# Substitutions in a minibinder against a bacterial ferredoxin domain

The target is a bacterial protein containing a (2Fe-2S) ferredoxin domain, and the sequence here may cover just one domain of it. The binding site spans several strands and their neighboring loops, mixing aromatic, aliphatic and charged side chains.

Target sequence: MRYEKHVFVCLNERPPENPTGCCKAKGSEEILNRMKEEIKKRGLNKKIRINKAGCLDQCAKGVSMVVYPEGVWYGRVTKEDVGEIVESHLVGNRPVSRLRTDQ

Starting binder, 75 residues: GPENLTEREARRLFVEVLEEIMEAKSLSEAVRAFRKVRGALKYRPRLRREFHILVRGTIPNEEISSLIRRLTRRV

Modelled complex:
């Protein structure tokens, strides 16, 4: 494995009339970009990859993402949560329990 | 063998194979990569469901995505 961790951030887009909503409408692209910026600033580009992904079947709990190899799923992530996810989980190996949807 | 991996080892193999499939340029490359993880998925239904979801979510080539998702269901 080339990276120590992968994050897959849902960028799924749905029509605005869909009652489930979508991760893109909830700001997932900004979250993706902020997370990439945080990784780059820390010089961690070769250890941690932030990936865009389509539907992760979690749009009702968006913005959603999953972190591998641990298999930790997060939901309802906002741009204000990005720093904590990066520092606590991606760098410090301590998942952010309040955001987990896999427990 | 892959059937005997710990959960952590199986998840590591999972993401290694997913990396390869994301970069695959042909169906045969994708299938060759998938074979590496097939045994790890066979008796791990939660991991198999997650693999199906991530393949659908991350593989842009629909022909590759569709094939690998079918293979994942049939392990």
């Amino acid at each position: 494995m080339r990276y120590e961790k992968h994050v897959f951030v849902c960028l799924n887009e749905r029509p605005p009339e869909n009652p489930t909503g979508c991760c893109k409408a909830k700001g997932s692209e900004e979250i993706l970009n902020r997370m990439k910026e945080e990784i780059k600033k820390r010089g961690l580009n070769k250890k941690i990859r932030i990936n865009k992904a389509g539907c992760l079947d979690q749009c009702a709990k968006g913005v959603s993402m999953v972190v591998y190899p641990e298999g930790v799923w997060y939901g309802r992530v906002t741009k204000e949560d990005v720093g904590e996810i990066v520092e606590s989980h991606l760098v410090g190996n301590r998942p952010v329990s309040r955001l987990r949807t896999d427990q | 063998g892959p059937e005997n991996l710990t959960e952590r080892e199986a998840r590591r193999l999972f993401v290694e194979v997913l990396e390869e499939i994301m970069e695959a340029k042909s169906l045969s490359e994708a299938v060759r990569a998938f074979r590496k993880v097939r045994g790890a998925l066979k008796y791990r239904p939660r991991l198999r469901r997650e693999f199906h979801i991530l393949v659908r979510g991350t593989i842009p080539n629909e022909e590759i995505s569709s094939l690998i998702r079918r293979l994942t269901r049939r392990v």

Binder helix 1 lay against the target's N-terminal residues, F8, Y68 and P69, while helix 3 reached F8, Y68, W73 and the loop from G54 to D57. All structures and binding outcomes here were computed, not measured. Each design was made from the best one so far, called the baseline, and compared with it.

## R12V

Replacing arginine with valine at position 12, in helix 1, left predicted affinity about the same. The arginine had rested against target M1, and valine touched both M1 and P69. The extra contact brought no clear advantage, so the starting sequence remained the baseline.

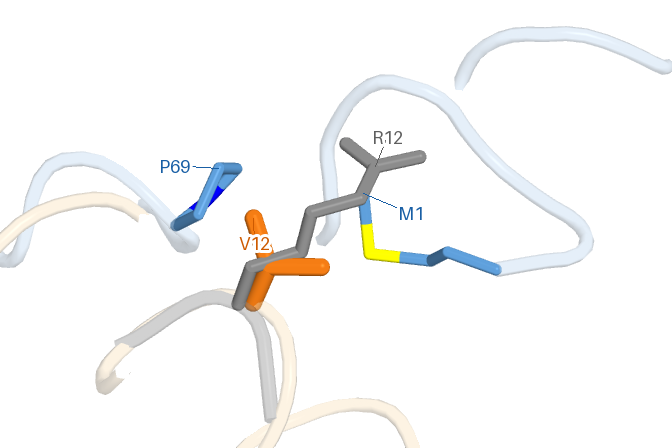
R12V beside target M1 and P69, with the old side chain gray, the new one orange and target residues blue. Dashes in these pictures mark polar contacts in a single prediction; the text counts only contacts that most of the models share.

## F14A+S65Q

Predicted affinity held steady with F14A+S65Q. Removing the ring from helix 1 cost its contact with target Y68, while position 65, in helix 4, had no lasting target contact in either form. New interactions elsewhere, including a salt bridge from binder E19 to target R49, may have compensated. Neither substitution was kept.

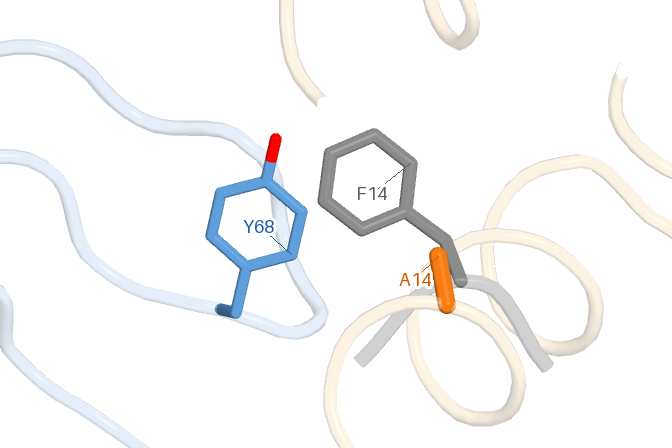
F14A near target Y68.

## R11Y

With R11Y in helix 1, predicted affinity rose. Arginine had lain against target Y68 and P69, and tyrosine extended that coverage to G71. Binder R46 also gained a hydrogen bond to the G71 backbone, and binder L54 reached target L56. A flat, rigid ring plausibly fitted this turn better than a flexible charged chain. This design became the baseline.

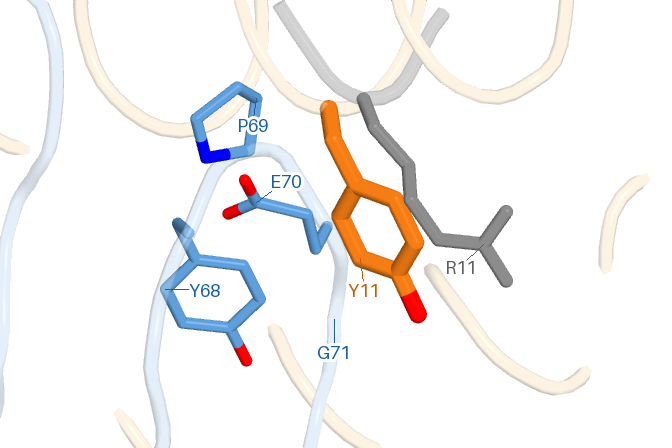
R11Y with target Y68, P69, E70 and G71.

## V15H

Predicted affinity fell when V15H was introduced into helix 1. Valine had nestled against target H6 and Y68. Histidine kept both, adding a hydrogen bond to H6 and a contact with P69, but binder Y11, E19 and T58 lost their packing against target P69, H6 and A53, respectively. The larger, polar ring may have displaced its neighbors, and valine stayed.

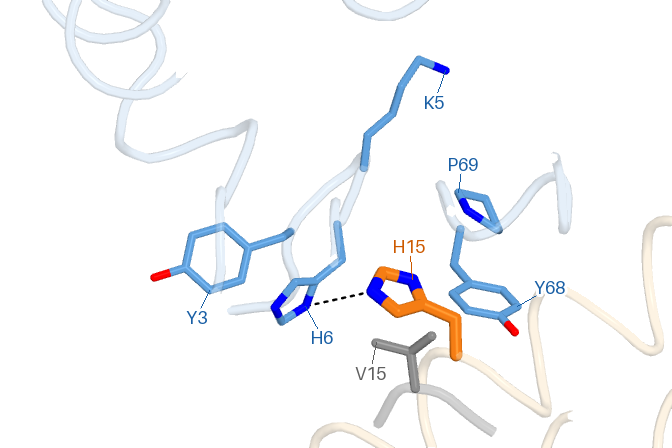
V15H among target H6, Y68 and P69.

## R46L+I53L

The helix 3 pair R46L+I53L caused a large fall in predicted affinity. Leucine could replace neither arginine's hydrogen bond to the target G71 backbone nor its salt bridge with D102. Position 53 shifted from target L56 to D57, and binder E50 lost its hydrogen bond to target W73. The missing polar interactions were a likely cause, though either substitution could have contributed. Both were dropped.

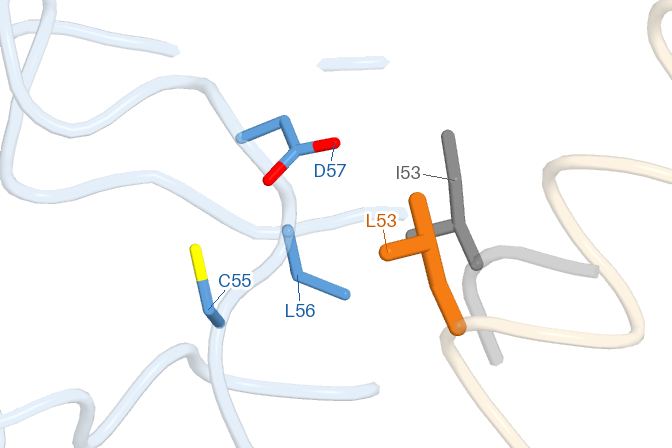
I53L beside target C55, L56 and D57.

## L54W

L54W, in helix 3, sent predicted affinity sharply down. Leucine had sat among target F8, L56 and Y68, in the hydrophobic middle of the site. With tryptophan, the binder could not be placed reliably on the target. The bulky ring was probably too large for that space, and leucine was retained.

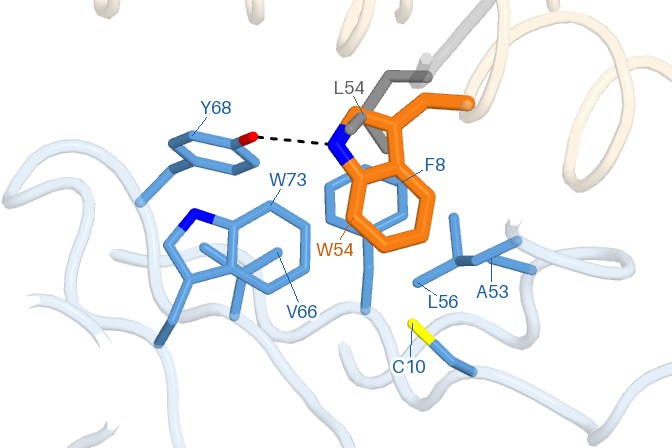
L54W amid target F8, L56, V66, Y68 and W73.

## Y11R+R12E

Combining Y11R+R12E in helix 1 lowered predicted affinity. R11 still touched target Y68, P69 and G71, even hydrogen bonding to Y68, and E12 settled against P69, which arginine had only grazed. However, binder R46 lost its links to target G71 and D102. That loss might explain the fall, but it could not be assigned to one substitution. The baseline stood.

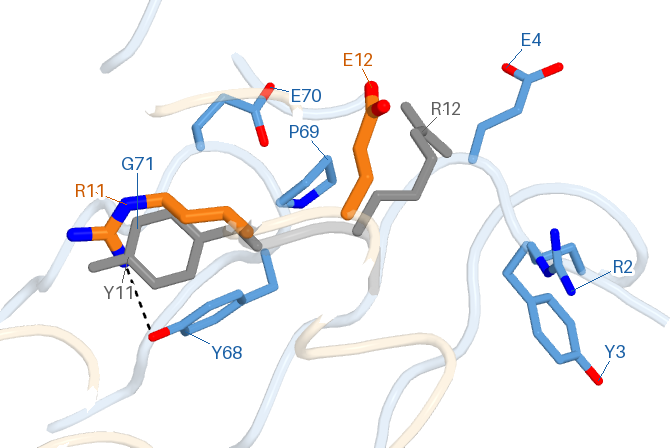
Y11R+R12E with target R2 to E4 and Y68 to G71.

## R12P+E50R

Predicted affinity fell steeply for R12P+E50R, and no trustworthy bound arrangement emerged. Binder R12 had made only glancing contacts, but proline tends to disrupt a helix. In helix 3, E50 had hydrogen bonded to target Y68 and W73, and arginine reversed its charge and removed its acceptor oxygens. Either change could have been responsible, and neither was kept.

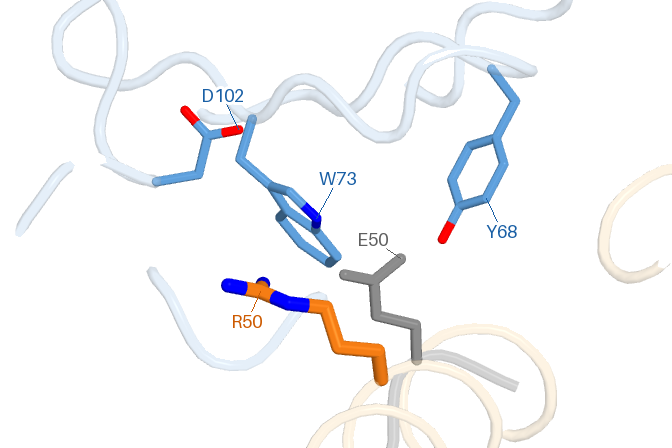
E50R near target Y68, W73 and D102.

## G57Y

Predicted affinity was far lower after G57Y in helix 3. Glycine had formed a backbone-to-backbone hydrogen bond with target G54. Tyrosine leaned on G54 without that bond, and the salt bridge from binder R56 to target D57 disappeared. The large side chain probably held the helix away from the loop, and the design was set aside.

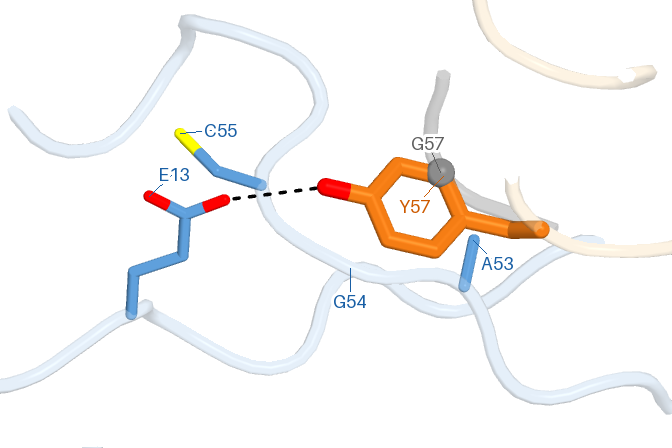
G57Y beside target A53, G54 and C55.

## R12Q

R12Q made no appreciable difference to predicted affinity. Arginine had brushed target Y3, E4 and P69, and glutamine was just as loosely associated with R2, Y3 and P69. As with valine earlier, position 12 seemed to contribute little in this setting. The baseline kept its arginine.

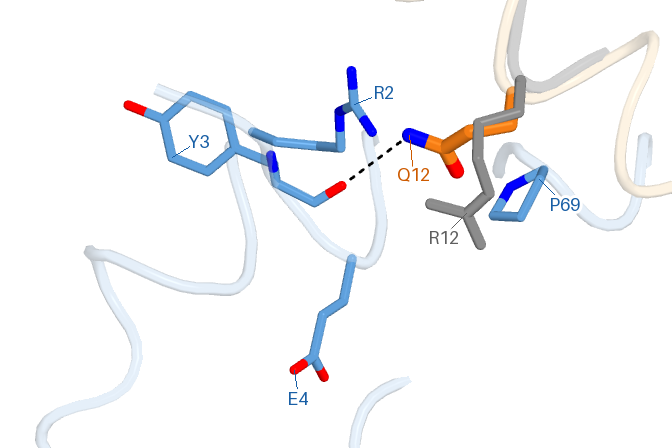
R12Q with target R2, Y3, E4 and P69.

## R46Y

Putting tyrosine into helix 3 with R46Y reduced predicted affinity. The hydrogen bond to target G71 and the salt bridge with D102 both vanished, and the ring found no stable partner. Arginine was retained, its reach and positive charge apparently suiting this edge of the site.

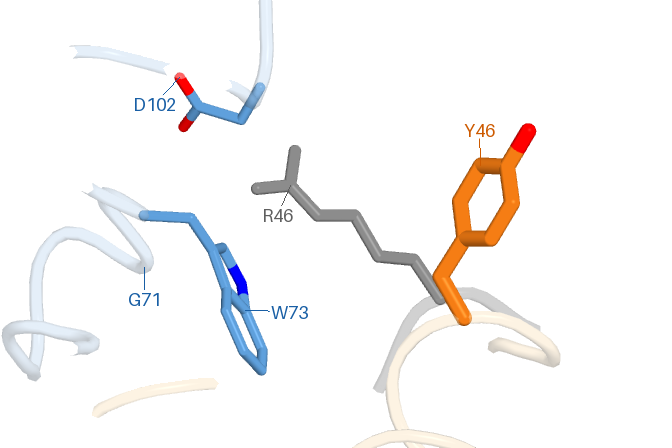
R46Y near target G71, W73 and D102.

## E16D

Predicted affinity rose with E16D, which shortened a helix 1 side chain by one carbon. Glutamate had made no persistent target contact, whereas aspartate lay against target R2 and formed a salt bridge. Nearby, binder R12 gained hydrogen bonds to the backbone of target Y3 and E4, and binder E19 met Y3. The shorter acid may have helped organize the target's N-terminal segment along the helix. E16D joined R11Y in the baseline.

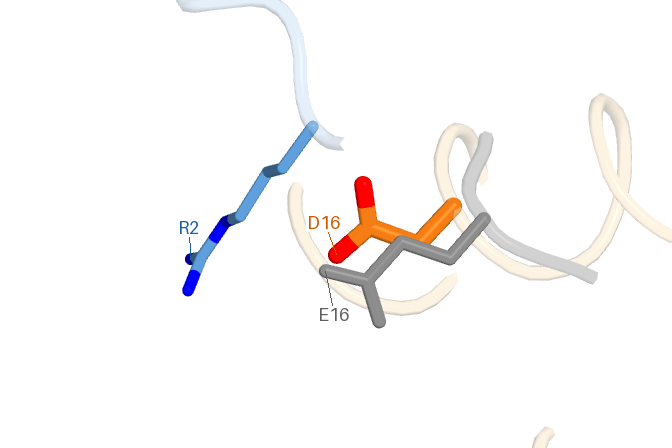
E16D beside target R2.

## E19W+E50Y

The design carrying E19W+E50Y showed a large drop in predicted affinity. In helix 1, tryptophan reached target R49 but gave up glutamate's hydrogen bond to H6. In helix 3, tyrosine still touched target W73 but lost the hydrogen bonds to Y68 and W73. Added aromatic surface seemingly did not repay the polar losses, and the pair was discarded.

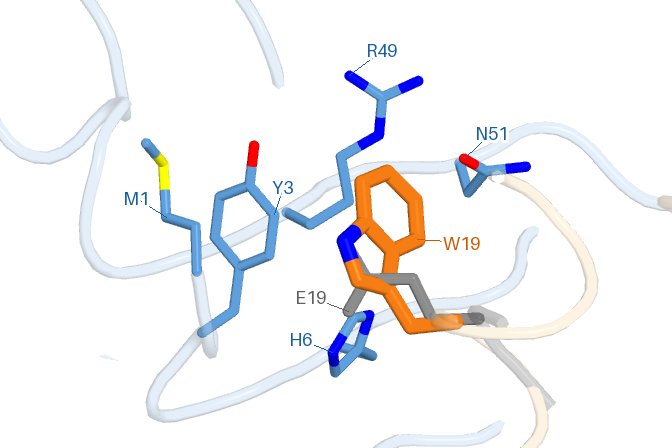
E19W among target Y3, H6 and R49.

## E50Y

On its own, E50Y also made predicted affinity fall sharply. Contact with target W73 survived, but the hydrogen bonds to Y68 and W73 were again missing, as was the salt bridge from binder R46 to target D102. A compact carboxylate can accept bonds from both a tyrosine hydroxyl and a tryptophan NH, which probably explains the preference for glutamate. E50 stayed, and the separate effect of E19W remained unknown.

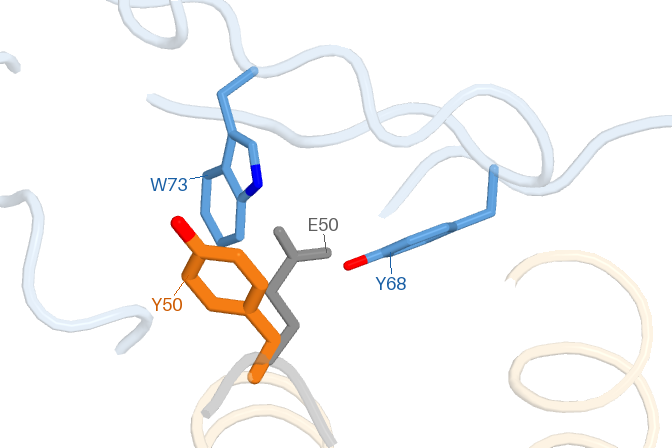
E50Y with target Y68 and W73.

## Y11R

Reverting position 11 alone, through Y11R, brought predicted affinity down. Arginine kept target Y68 and P69 but no longer touched G71. Binder R46 also lost its salt bridge with target D102, and binder L54 parted from target L56. This suggested that tyrosine, which was retained, helped seat helix 3 as well as making its own contacts.

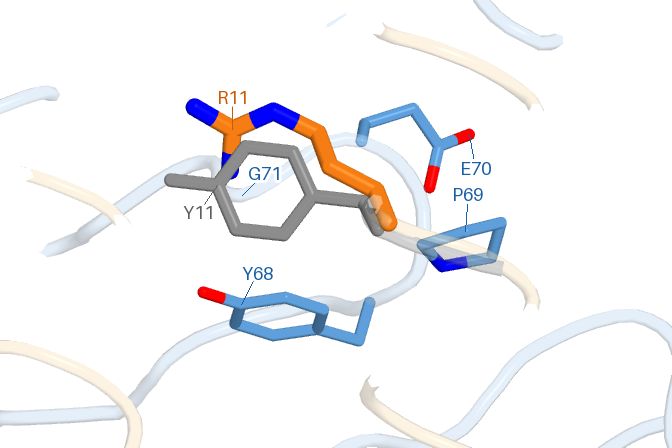
Y11R beside target Y68, P69, E70 and G71.

## R12H

Predicted affinity dropped a long way with R12H. Histidine touched target M1 and P69 in place of arginine's hydrogen bonds to the Y3 and E4 backbone, and the salt bridge from binder D16 to target R2 broke. Valine and glutamine had been tolerated here, but before E16D, when R12 lacked those bonds. Arginine may have become important alongside D16, or histidine may simply have fitted poorly. The baseline was unchanged.

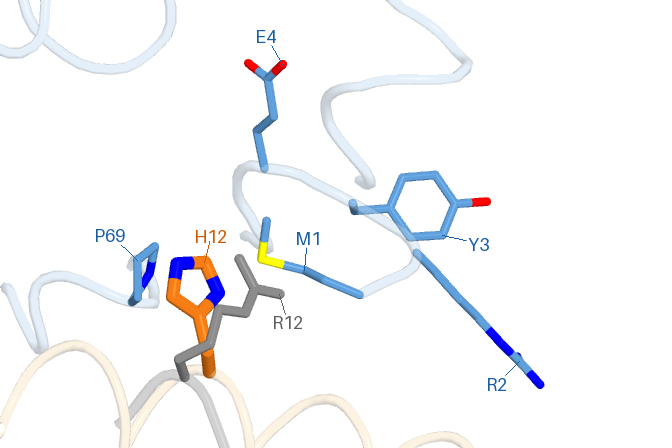
R12H with target M1, R2, Y3, E4 and P69.

## E19M+G57A

Together, E19M+G57A raised predicted affinity. Methionine in helix 1 gave up the hydrogen bond to target H6 and the contact with Y3, lying instead against H6 and R49. Alanine in helix 3 preserved the backbone hydrogen bond with target G54 and added packing there, so a methyl group apparently fitted where tyrosine had not. Neither substitution was tried alone, and both entered the baseline.

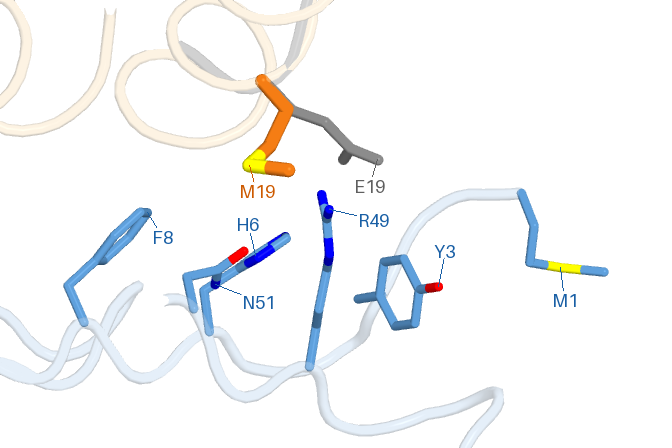
E19M among target Y3, H6, F8 and R49.

## F14A

F14A by itself left predicted affinity essentially level. Position 14 again lost its contact with target Y68, while binder L47 now touched that ring and binder M19 reached target F8. The phenylalanine appeared dispensable, perhaps because other residues filled in, but removing it offered no gain and the baseline was kept.

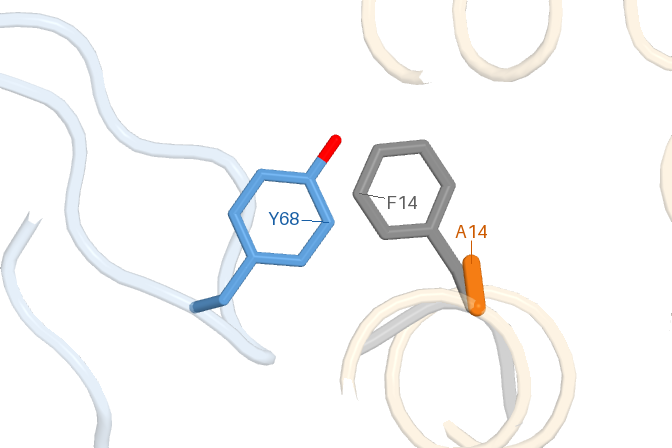
F14A beside target Y68.

## The resulting design: R11Y+E16D+E19M+G57A

The best design overall carried R11Y+E16D+E19M+G57A. Its predicted affinity was far above that of the start, and its interface was modelled with confidence.

Final sequence: GPENLTEREAYRLFVDVLMEIMEAKSLSEAVRAFRKVRGALKYRPRLRREFHILVRATIPNEEISSLIRRLTRRV

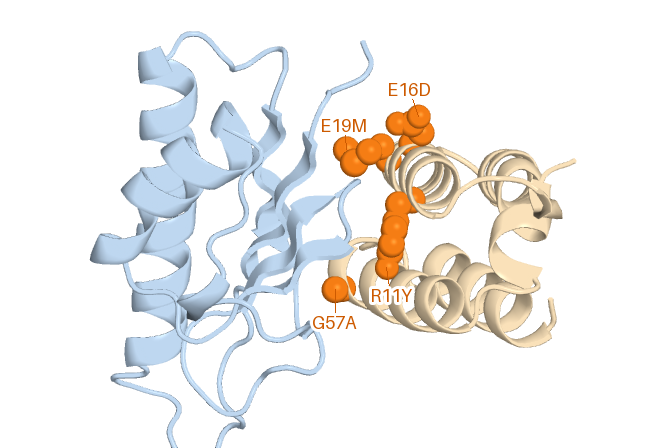
The whole final complex, with the target pale blue, the binder pale orange and the side chains that differ from the start as orange spheres.

## What this target wants from a binder

The predictions favored a hydrophobic center of modestly sized side chains, with binder V15 and L54 against target F8 and Y68. Around it, they preferred specific polar partners on helix 3: glutamate at 50 for target Y68 and W73, and arginine at 46 for target G71 and D102. Position 57 did best when small enough for its backbone to bond with target G54.

On helix 1, the predictions favored tyrosine at 11 over the target's Y68 to G71 turn, and aspartate at 16 with arginine at 12 along target R2 to E4. Methionine at 19 was favored in combination with alanine at 57, while position 14 did not need its ring.

The computed outcomes argued against bulky aromatics at 54 or 57, histidine at 15, histidine at 12 alongside D16, and the loss of the charged side chains at 46 and 50. A new contact was no guarantee of higher predicted affinity, especially when neighboring interactions were lost along with it.